# Redesigning a nanobody against a bacterial RNA-binding protein

The target was an RNA-binding protein from a Betaproteobacteria bacterium.

Target sequence: MIKLDLAHLSREDLENAVMERCSQFGSVSQVVIVQDSANYTFALAAVEMSTAAEKMAVLRNLGDSLVDDTVVIRIEQQ

Starting nanobody, numbered sequentially along the chain: DVQLVESGGGLVQPGGSLRLSCAASESIAGFKIMAWYRQGPGEQRELVAVIISDGVAFYADSVKGRFTISRDNAKNMVYLLMSNLRPEDTAVYYCNRRRYAPWGQGTQVTVSS

Co-folded model of the target and the binder:
């Protein structure tokens, strides 16, 4: 889980912040913010790492869940 | 790096439908996340739809219920089926799998009465 300023950060800013946090565990192939904005104070980031070992490290340290074997990180409003 | 080429855009009337295609230069089976983006005149590029592997899809609120993303790993294709099109869907549409990879030329969709 990551806390960010969802009210003021753009999608690109959120992706950059998630990218930076995940890069501590390896090479990040893709980050996409998937947000249900209507009724929530949080967002979700789908993250793809270059290797399975890196993926598991991200899941263990930052991850919220696996969706179709892809790490999803919950972003909460700071 | 993989090359992605968008096609299938055009001029349609409001309420019309289009299917966009994204052809990859090599296998996409190893790419978990594929996405469609769009950029309207004078606007920032925005996410439209994401597909994770060949199962789970996410959509921007503005297109939910009207657009469907899909992929065909055997053909190295990603698709965006757009229905009930509106003038505000007018944009250049791009597919992408890697955040820092160069964007393609995109495909223009124009919805106008």
């Amino acid at each position: 889980m990551i806390k960010l300023d969802l009210a003021h950060l753009s999608r690109e800013d959120l992706e950059n912040a998630v990218m930076e946090r995940c890069s501590q565990f390896g090479s990040v192939s893709q980050v996409v913010i998937v947000q249900d904005s209507a009724n929530y104070t949080f967002a979700l980031a789908a993250v793809e790492m270059s290797t399975a070992a890196e993926k598991m490290a991200v899941l263990r340290n930052l991850g919220d869940s696996l969706v179709d074997d892809t790490v999803v990180i919950r972003i909460e409003q700071q | 790096d993989v090359q992605l080429v968008e096609s299938g855009g055009g001029l349609v009337q409001p309420g019309g439908s289009l299917r966009l295609s994204c052809a990859a230069s090599e296998s996409i089976a190893g790419f978990k996340i594929m996405a469609w983006y769009r950029q309207g005149p004078g606007e920032q590029r925005e996410l439209v739809a994401v597909i994770i592997s060949d199962g789970v899809a996410f959509y921007a609120d503005s297109v939910k219920g009207r657009f469907t993303i899909s992929r065909d790993n055997a053909k190295n294709m990603v698709y965006l089926l757009m229905s009930n099109l509106r003038p505000e869907d007018t944009a250049v549409y791009y597919c992408n799998r890697r955040r820092y990879a160069p964007w393609g030329q995109g495909t223009q969709v124009t919805v106008s009465s």

All structures and effects described here are model predictions, and none has been checked by experiment.

## CDR2 and the target's Val67 and Asp68

The first mutant carried V56T, in the nanobody's CDR2 loop, where Val56 rested against the target's Val67. The result was a predicted loss, so the starting design remained the parent sequence. Thr56 only grazed Val67. The binder's Lys32 and Asp54 gained contacts, but its Ile52 left the target's Thr70 and its Ile33 lost a backbone hydrogen bond to the target's Glu48. Trading a methyl for a hydroxyl probably weakened a nonpolar contact without compensation in this setting.

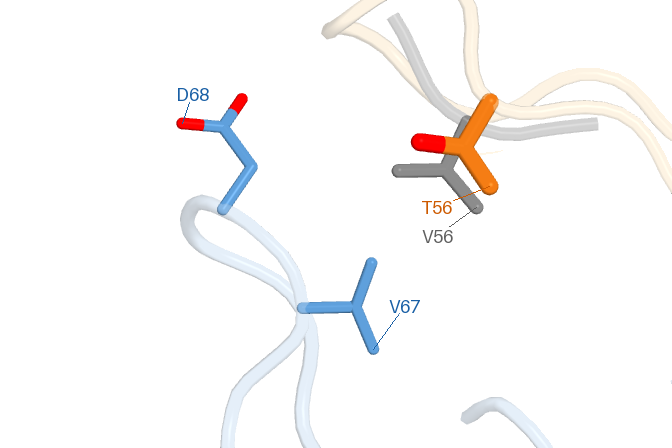
V56T beside target Val67 and Asp68, with the old side chain in gray, the new one in orange and the target's residues in blue. Throughout, dashed lines are the polar contacts of just the one model drawn; a bond that most other predictions lack is treated as absent in the text.

Next came D54G with Y100N. Asp54 in CDR2 sat close to another negative charge, the target's Asp68, while Tyr100 in CDR3 hydrogen-bonded to Asn16 and leaned on Met19 in a target helix. The pair gave a predicted gain and became the parent sequence. Gly54 hardly touched the target and Asn100 made no lasting contact. However, the binder's Ile52 and Val56 backbone now engaged Asp68, and its Asn96 hydrogen-bonded to the target's Gln30. Relief of charge repulsion is a plausible cause, though the two changes were not separated.

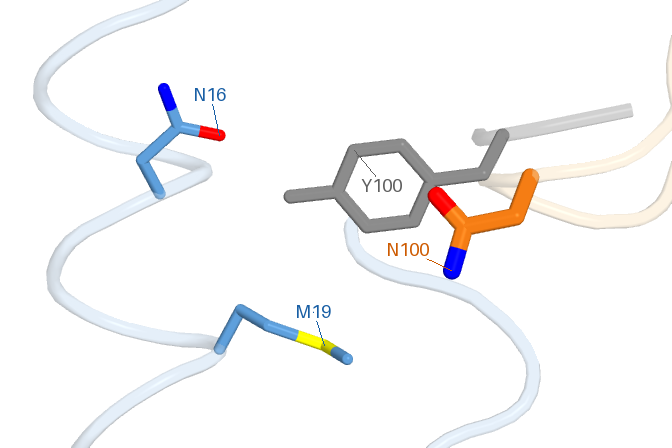
Y100N, shown with target Asn16 and Met19.

## CDR3, Phe58 and the target's helix and strands

R98Q and R99M removed two positive charges from CDR3. Arg98 merely brushed the target's Ser29 and Gln30. Arg99 lay against Glu15, Met19 and Gln30, hydrogen-bonded to Asn16, and used its backbone to bond with Ser29 and Gln30. This was a large predicted loss, with no reliable placement of the nanobody. Arg99 is the likelier explanation, since methionine keeps the length but lacks the charged, hydrogen-bonding tip.

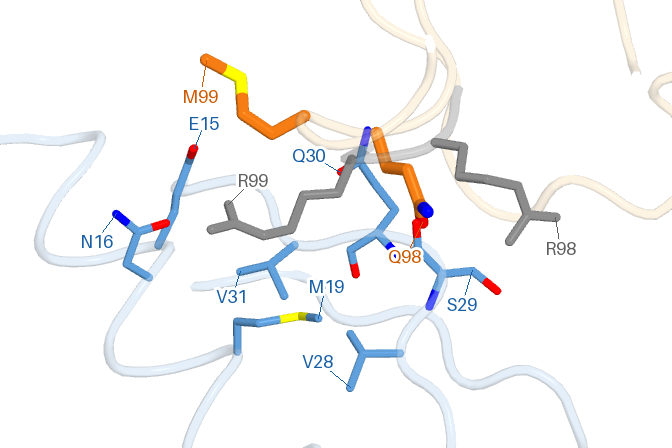
R99M and R98Q laid onto the parent's pose, near target Glu15, Asn16, Met19, Ser29 and Gln30.

F58W enlarged a CDR2 ring that sat on the target's Val34. The prediction was essentially unchanged, and the parent kept phenylalanine. Trp58 covered Val34 and also reached Val67, so there seemed to be room for a bigger ring but little reward for it.

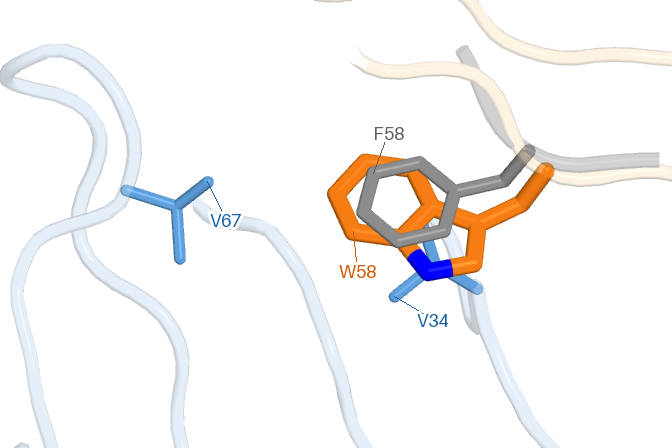
F58W with target Val34 and Val67.

The following mutant combined F58I, at the same Val34 contact, with R97E, at a CDR3 arginine that formed a salt bridge with the target's Glu48. A large predicted loss followed, and the model could not settle on a complex. Glutamate would face a like charge at Glu48, and isoleucine offers Val34 less surface than a ring does. Either could have been responsible.

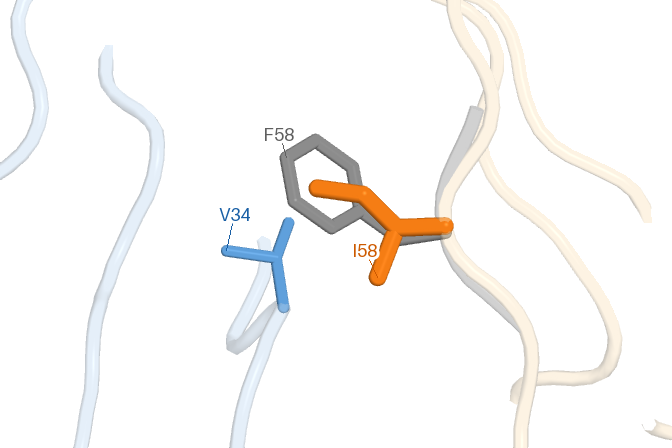
F58I laid onto the parent's pose, next to target Val34.

## Ile33 and the target's strands

R97E appeared again alongside I33L and R99L. Ile33, in CDR1, nestled among the target's Gln30, Ala46, Val47, Glu48 and Thr70. Arg97 paired with Glu48, and Arg99 spanned the helix and the strand at Ser29 and Gln30. Together the changes produced a large predicted loss and left the binding position uncertain. With a charge reversed, a polar tip removed and a snug side chain reshaped, no single cause could be assigned.

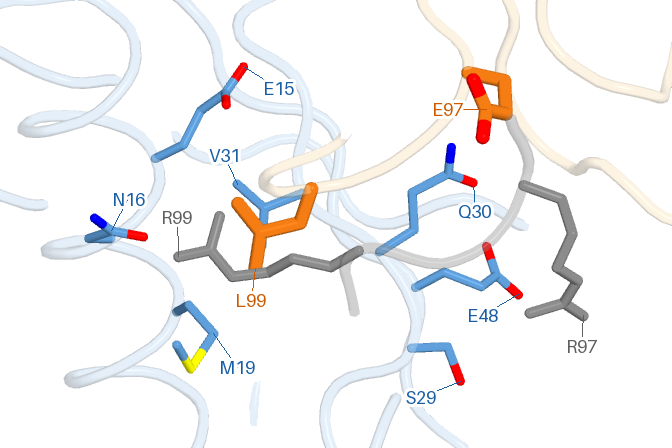
R99L and R97E, with target residues including Glu15, Asn16, Met19, Gln30 and Glu48.

I33A then shortened the binder's Ile33 alone, in its niche between Gln30, Ala46, Val47, Glu48 and Thr70. That one change caused a large predicted loss, with no trustworthy docking. Alanine probably left a hollow where the branched side chain had filled the target's surface, which marks this position as an anchor.

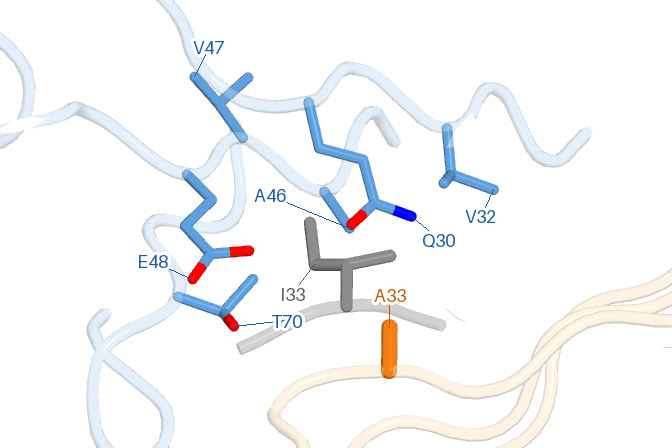
I33A among target Gln30, Val32, Ala46, Val47, Glu48 and Thr70.

## CDR2 along Val67, Asp68 and Thr70

I52L moved the branch point of a CDR2 side chain that touched the target's Asp68 and Thr70. It brought a large predicted gain and was carried into the parent sequence. Leu52 kept both contacts and added Val67. Leucine has the same atoms as isoleucine but forks farther from the backbone, which apparently suited the shape of this patch.

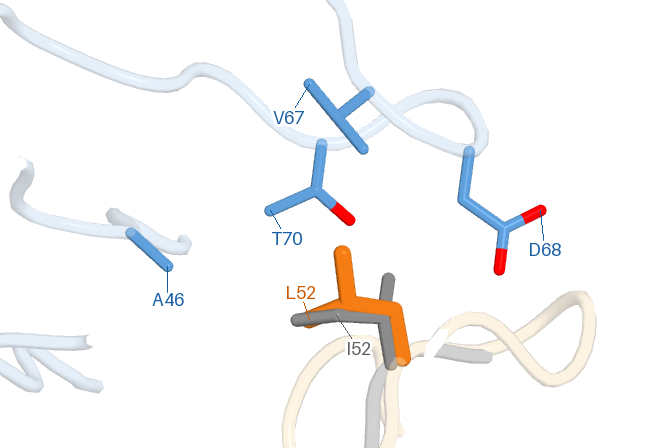
I52L with target Ala46, Val67, Asp68 and Thr70.

V56T was then tried on this parent, where Val56 touched the target's Val67 and Asp68 and hydrogen-bonded to Asp68 through its backbone. This time the predicted effect was neutral, and valine stayed. Thr56 held on to Val67 and the backbone bond, and made a further hydrogen bond to Asp68, while the binder's Asp61 came near the target's like-charged Asp36. The hydroxyl now had a partner, which may explain why the same change cost less than before.

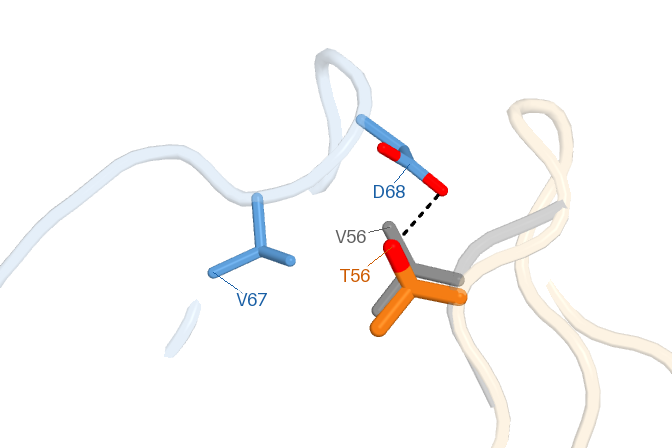
V56T in the Leu52 parent, beside target Val67 and Asp68.

L52G, G54T and F58N altered CDR2 together. Leu52 lay across the target's Val67, Asp68 and Thr70, the Gly54 backbone by now hydrogen-bonded to Asp68, and Phe58 covered Val34. The outcome was a large predicted loss without a dependable pose. Removing two hydrophobic contacts while putting a branched residue in place of glycine probably undermined the loop in several ways.

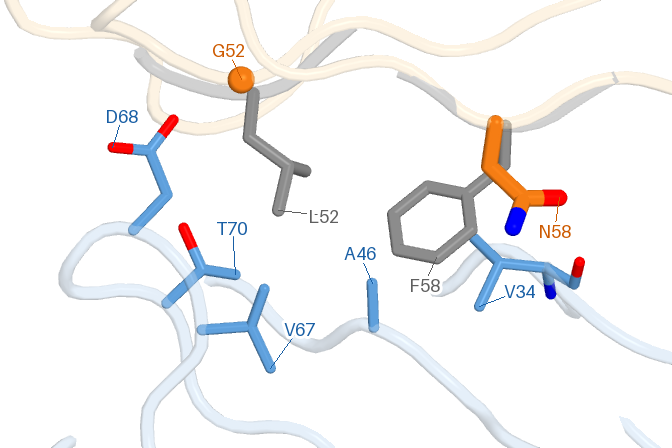
L52G and F58N laid onto the parent's pose, with target Val34, Ala46, Val67, Asp68 and Thr70.

## Around Glu48 and Gln30

K32N was paired with R98T. In CDR1, Lys32 formed a salt bridge with the target's Asp69, rested against Glu48 and bonded to it through the backbone. Arg98 only skimmed the target's Ser29 and Gln30. There was no clear predicted gain or loss, and neither change was kept. Asn32 retained the Glu48 contacts and hydrogen-bonded to Thr70 and the Asp69 backbone, and the binder's Ile33 regained its backbone bond to Glu48. Thr98 stayed peripheral. The salt bridge therefore looked replaceable.

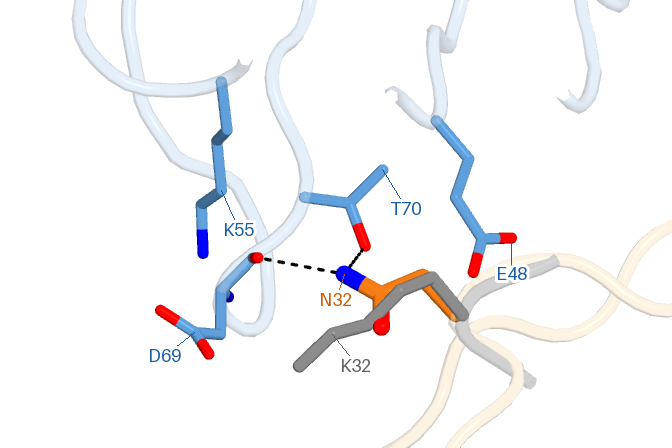
K32N with target Glu48, Lys55, Asp69 and Thr70.

R98K preserved the charge at that lightly engaged spot beside Ser29 and Gln30. The prediction held level, so the parent kept arginine. Lys98 made equally little contact, although the framework's Leu47 lost touch with the target's Arg11. This side chain seemed to contribute little directly.

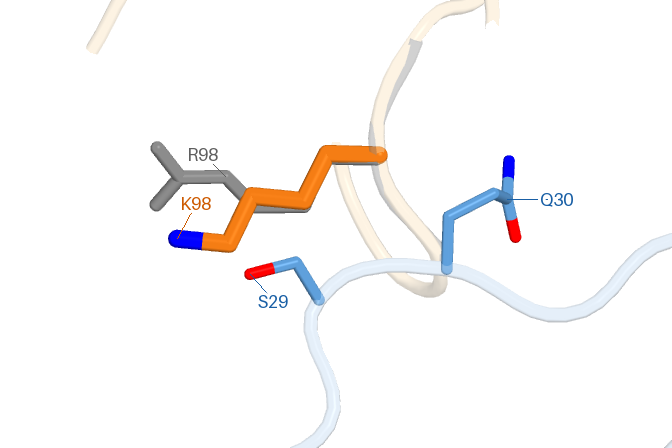
R98K near target Ser29 and Gln30.

## The CDR2 turn and the edge of CDR1

G54W placed the largest side chain at the glycine whose backbone bonded to the target's Asp68. It led to a large predicted loss. Trp54 lay against Asp68, but the backbone hydrogen bond was gone. Glycine can adopt backbone angles that other residues resist, and this turn may need that freedom to meet Asp68.

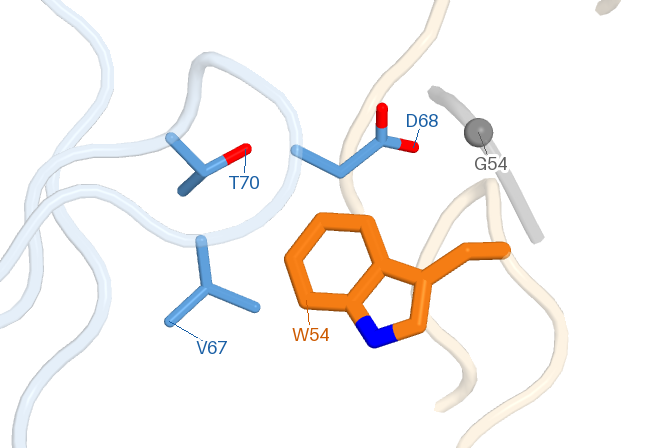
G54W with target Val67, Asp68 and Thr70.

Another mutant combined F31I, K32G and A101S. Phe31 in CDR1 just grazed the target's Glu48, Lys32 engaged Glu48 and Asp69, and Ala101 in CDR3 had no persistent contact. The three yielded a predicted gain and became the parent sequence. Ile31 and Ser101 were as uninvolved as their predecessors, while Gly32 kept only the backbone bond to Glu48. The contacts do not explain the gain, but they again suggest that the Asp69 salt bridge was dispensable.

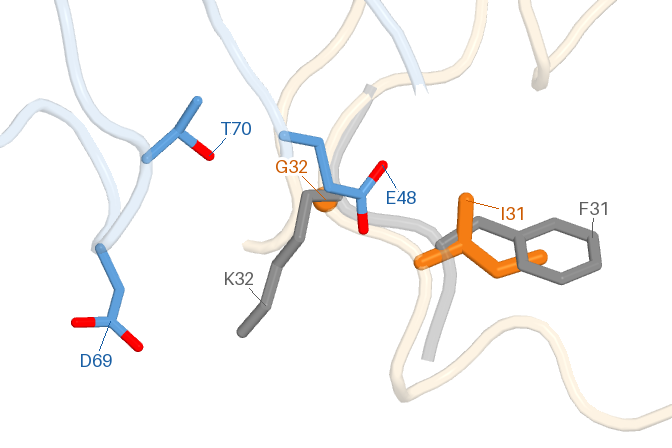
K32G and F31I with target Glu48, Asp69 and Thr70.

G54D restored the original aspartate at the backbone contact with the target's Asp68, while R98G removed the side chain skimming Ser29 and Gln30. The model returned a large predicted loss. Asp54 touched Val67 and no longer bonded to Asp68. Gly98 gained a backbone bond to Gln30, but among other shifts the binder's Leu52 left Asp68 and Thr70, and its Ile33 left Gln30. A disturbed CDR2 turn would fit, although a floppier CDR3 could also have contributed.

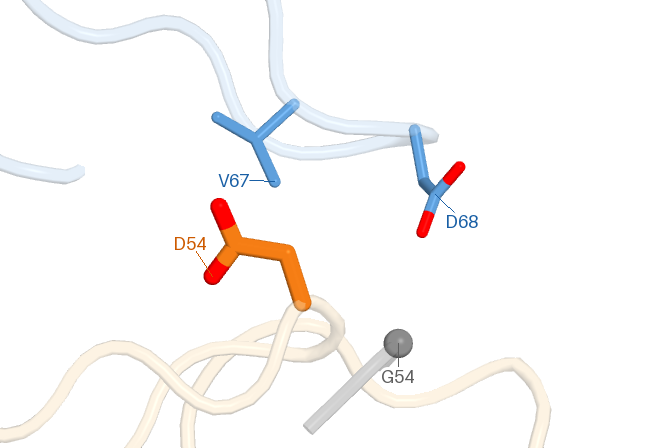
G54D beside target Val67 and Asp68.

I31L came with G54T, changing one residue at the fringe of the target's Glu48 and one bonded to its Asp68. This too was a large predicted loss, and no convincing complex emerged. Ile31 had so little contact that suspicion falls on Thr54, in keeping with the other replacements of Gly54.

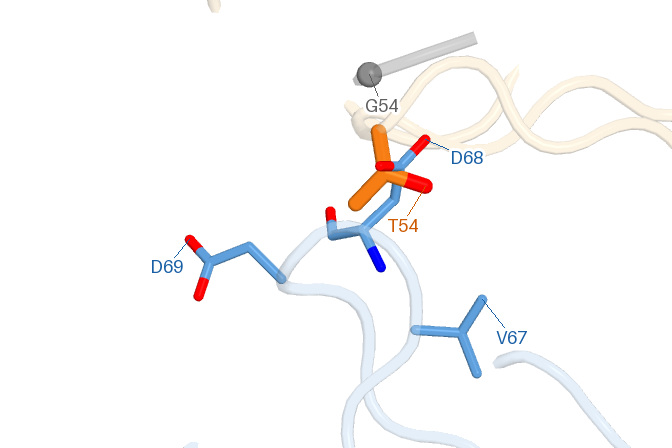
G54T laid onto the parent's pose, near target Val67, Asp68 and Asp69.

## Across the three loops

I31Y, S53T and F58W were made together. Ile31 brushed the target's Glu48, Ser53 in CDR2 hydrogen-bonded to the Asp68 backbone, and Phe58 sat on Val34. They amounted to a large predicted loss. Tyr31 stayed marginal, Trp58 reached Val34 and Val67, and the binder's Arg97 regained its salt bridge with Glu48, but Thr53 lost the hydrogen bond. Because F58W alone had been neutral in an earlier parent, threonine's extra methyl in the turn is a reasonable suspect, though Tyr31 cannot be excluded.

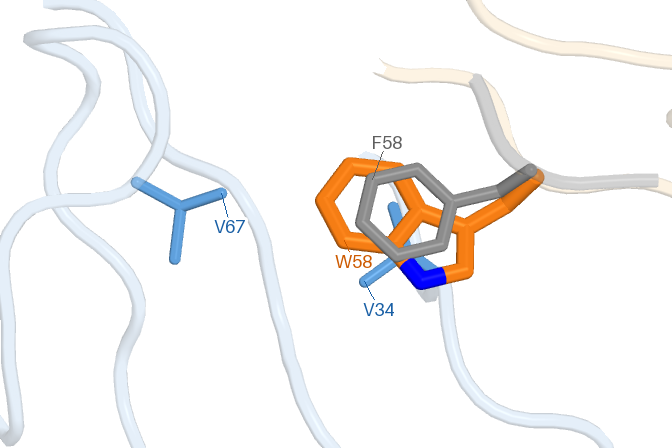
F58W with target Val34 and Val67.

L52M was joined by N96D and N100I in CDR3. Leu52 contacted the target's Val67, Asp68 and Thr70, Asn96 hydrogen-bonded to Gln30, and Asn100 had no regular partner. The combination registered a large predicted loss. Met52 kept leucine's contacts and the binder's Phe58 reached Val67, but neither Asp96 nor Ile100 held on to the target. The binder also lost its Ser53 bond to Asp68, its Arg99 backbone bond to Ser29 and its Ile33 contact with Val47. Aspartate cannot donate a hydrogen bond as asparagine does, which may have mattered, but the changes were not tested separately.

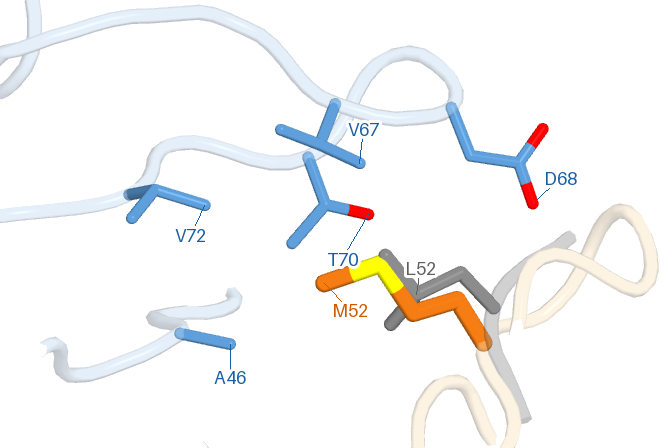
L52M with target Ala46, Val67, Asp68, Thr70 and Val72.

## The whole interface

The best design carried F31I, K32G, I52L, D54G, Y100N and A101S. It showed a large predicted gain over the starting nanobody, and its interface was modelled with confidence.

Final sequence: DVQLVESGGGLVQPGGSLRLSCAASESIAGIGIMAWYRQGPGEQRELVAVILSGGVAFYADSVKGRFTISRDNAKNMVYLLMSNLRPEDTAVYYCNRRRNSPWGQGTQVTVSS

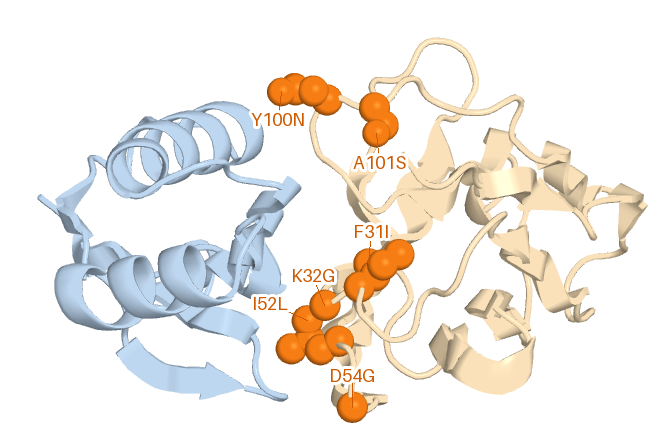
The final complex, with the target in pale blue, the nanobody in pale orange and the side chains that differ from the start as orange spheres.

Against this target, the predictions favor well-fitted hydrophobic side chains on the exposed strands. The binder's Ile33 fills the niche around the target's Ala46, Val47 and Thr70, and leucine suits position 52 much better than isoleucine. Val56 meets the target's Val67, Val50 and an aromatic ring at 58 cover its Val34, and Leu47 rests on its Arg11 and Val32.

Around the target's Asp68, they favor a compact, uncharged turn. That means serine at 53 and glycine at 54, with the backbone of binder residues 54 to 56 supplying hydrogen bonds. In CDR3, they favor Asn96 for the target's Gln30, and the long, positive Arg99 for its Glu15, Asn16 and Met19, although those two positions were changed only in combination with others. Binder positions 32 and 98 were more forgiving, with the backbone bond from 32 to the target's Glu48 surviving both replacements.

The predictions argue against shrinking Ile33, adding a side chain at 54, stripping Arg99 of its charge, or placing acidic residues near the target's Asp68 and Glu48. Extra contacts alone did not guarantee a predicted gain, and shape and backbone fit appeared to count for more.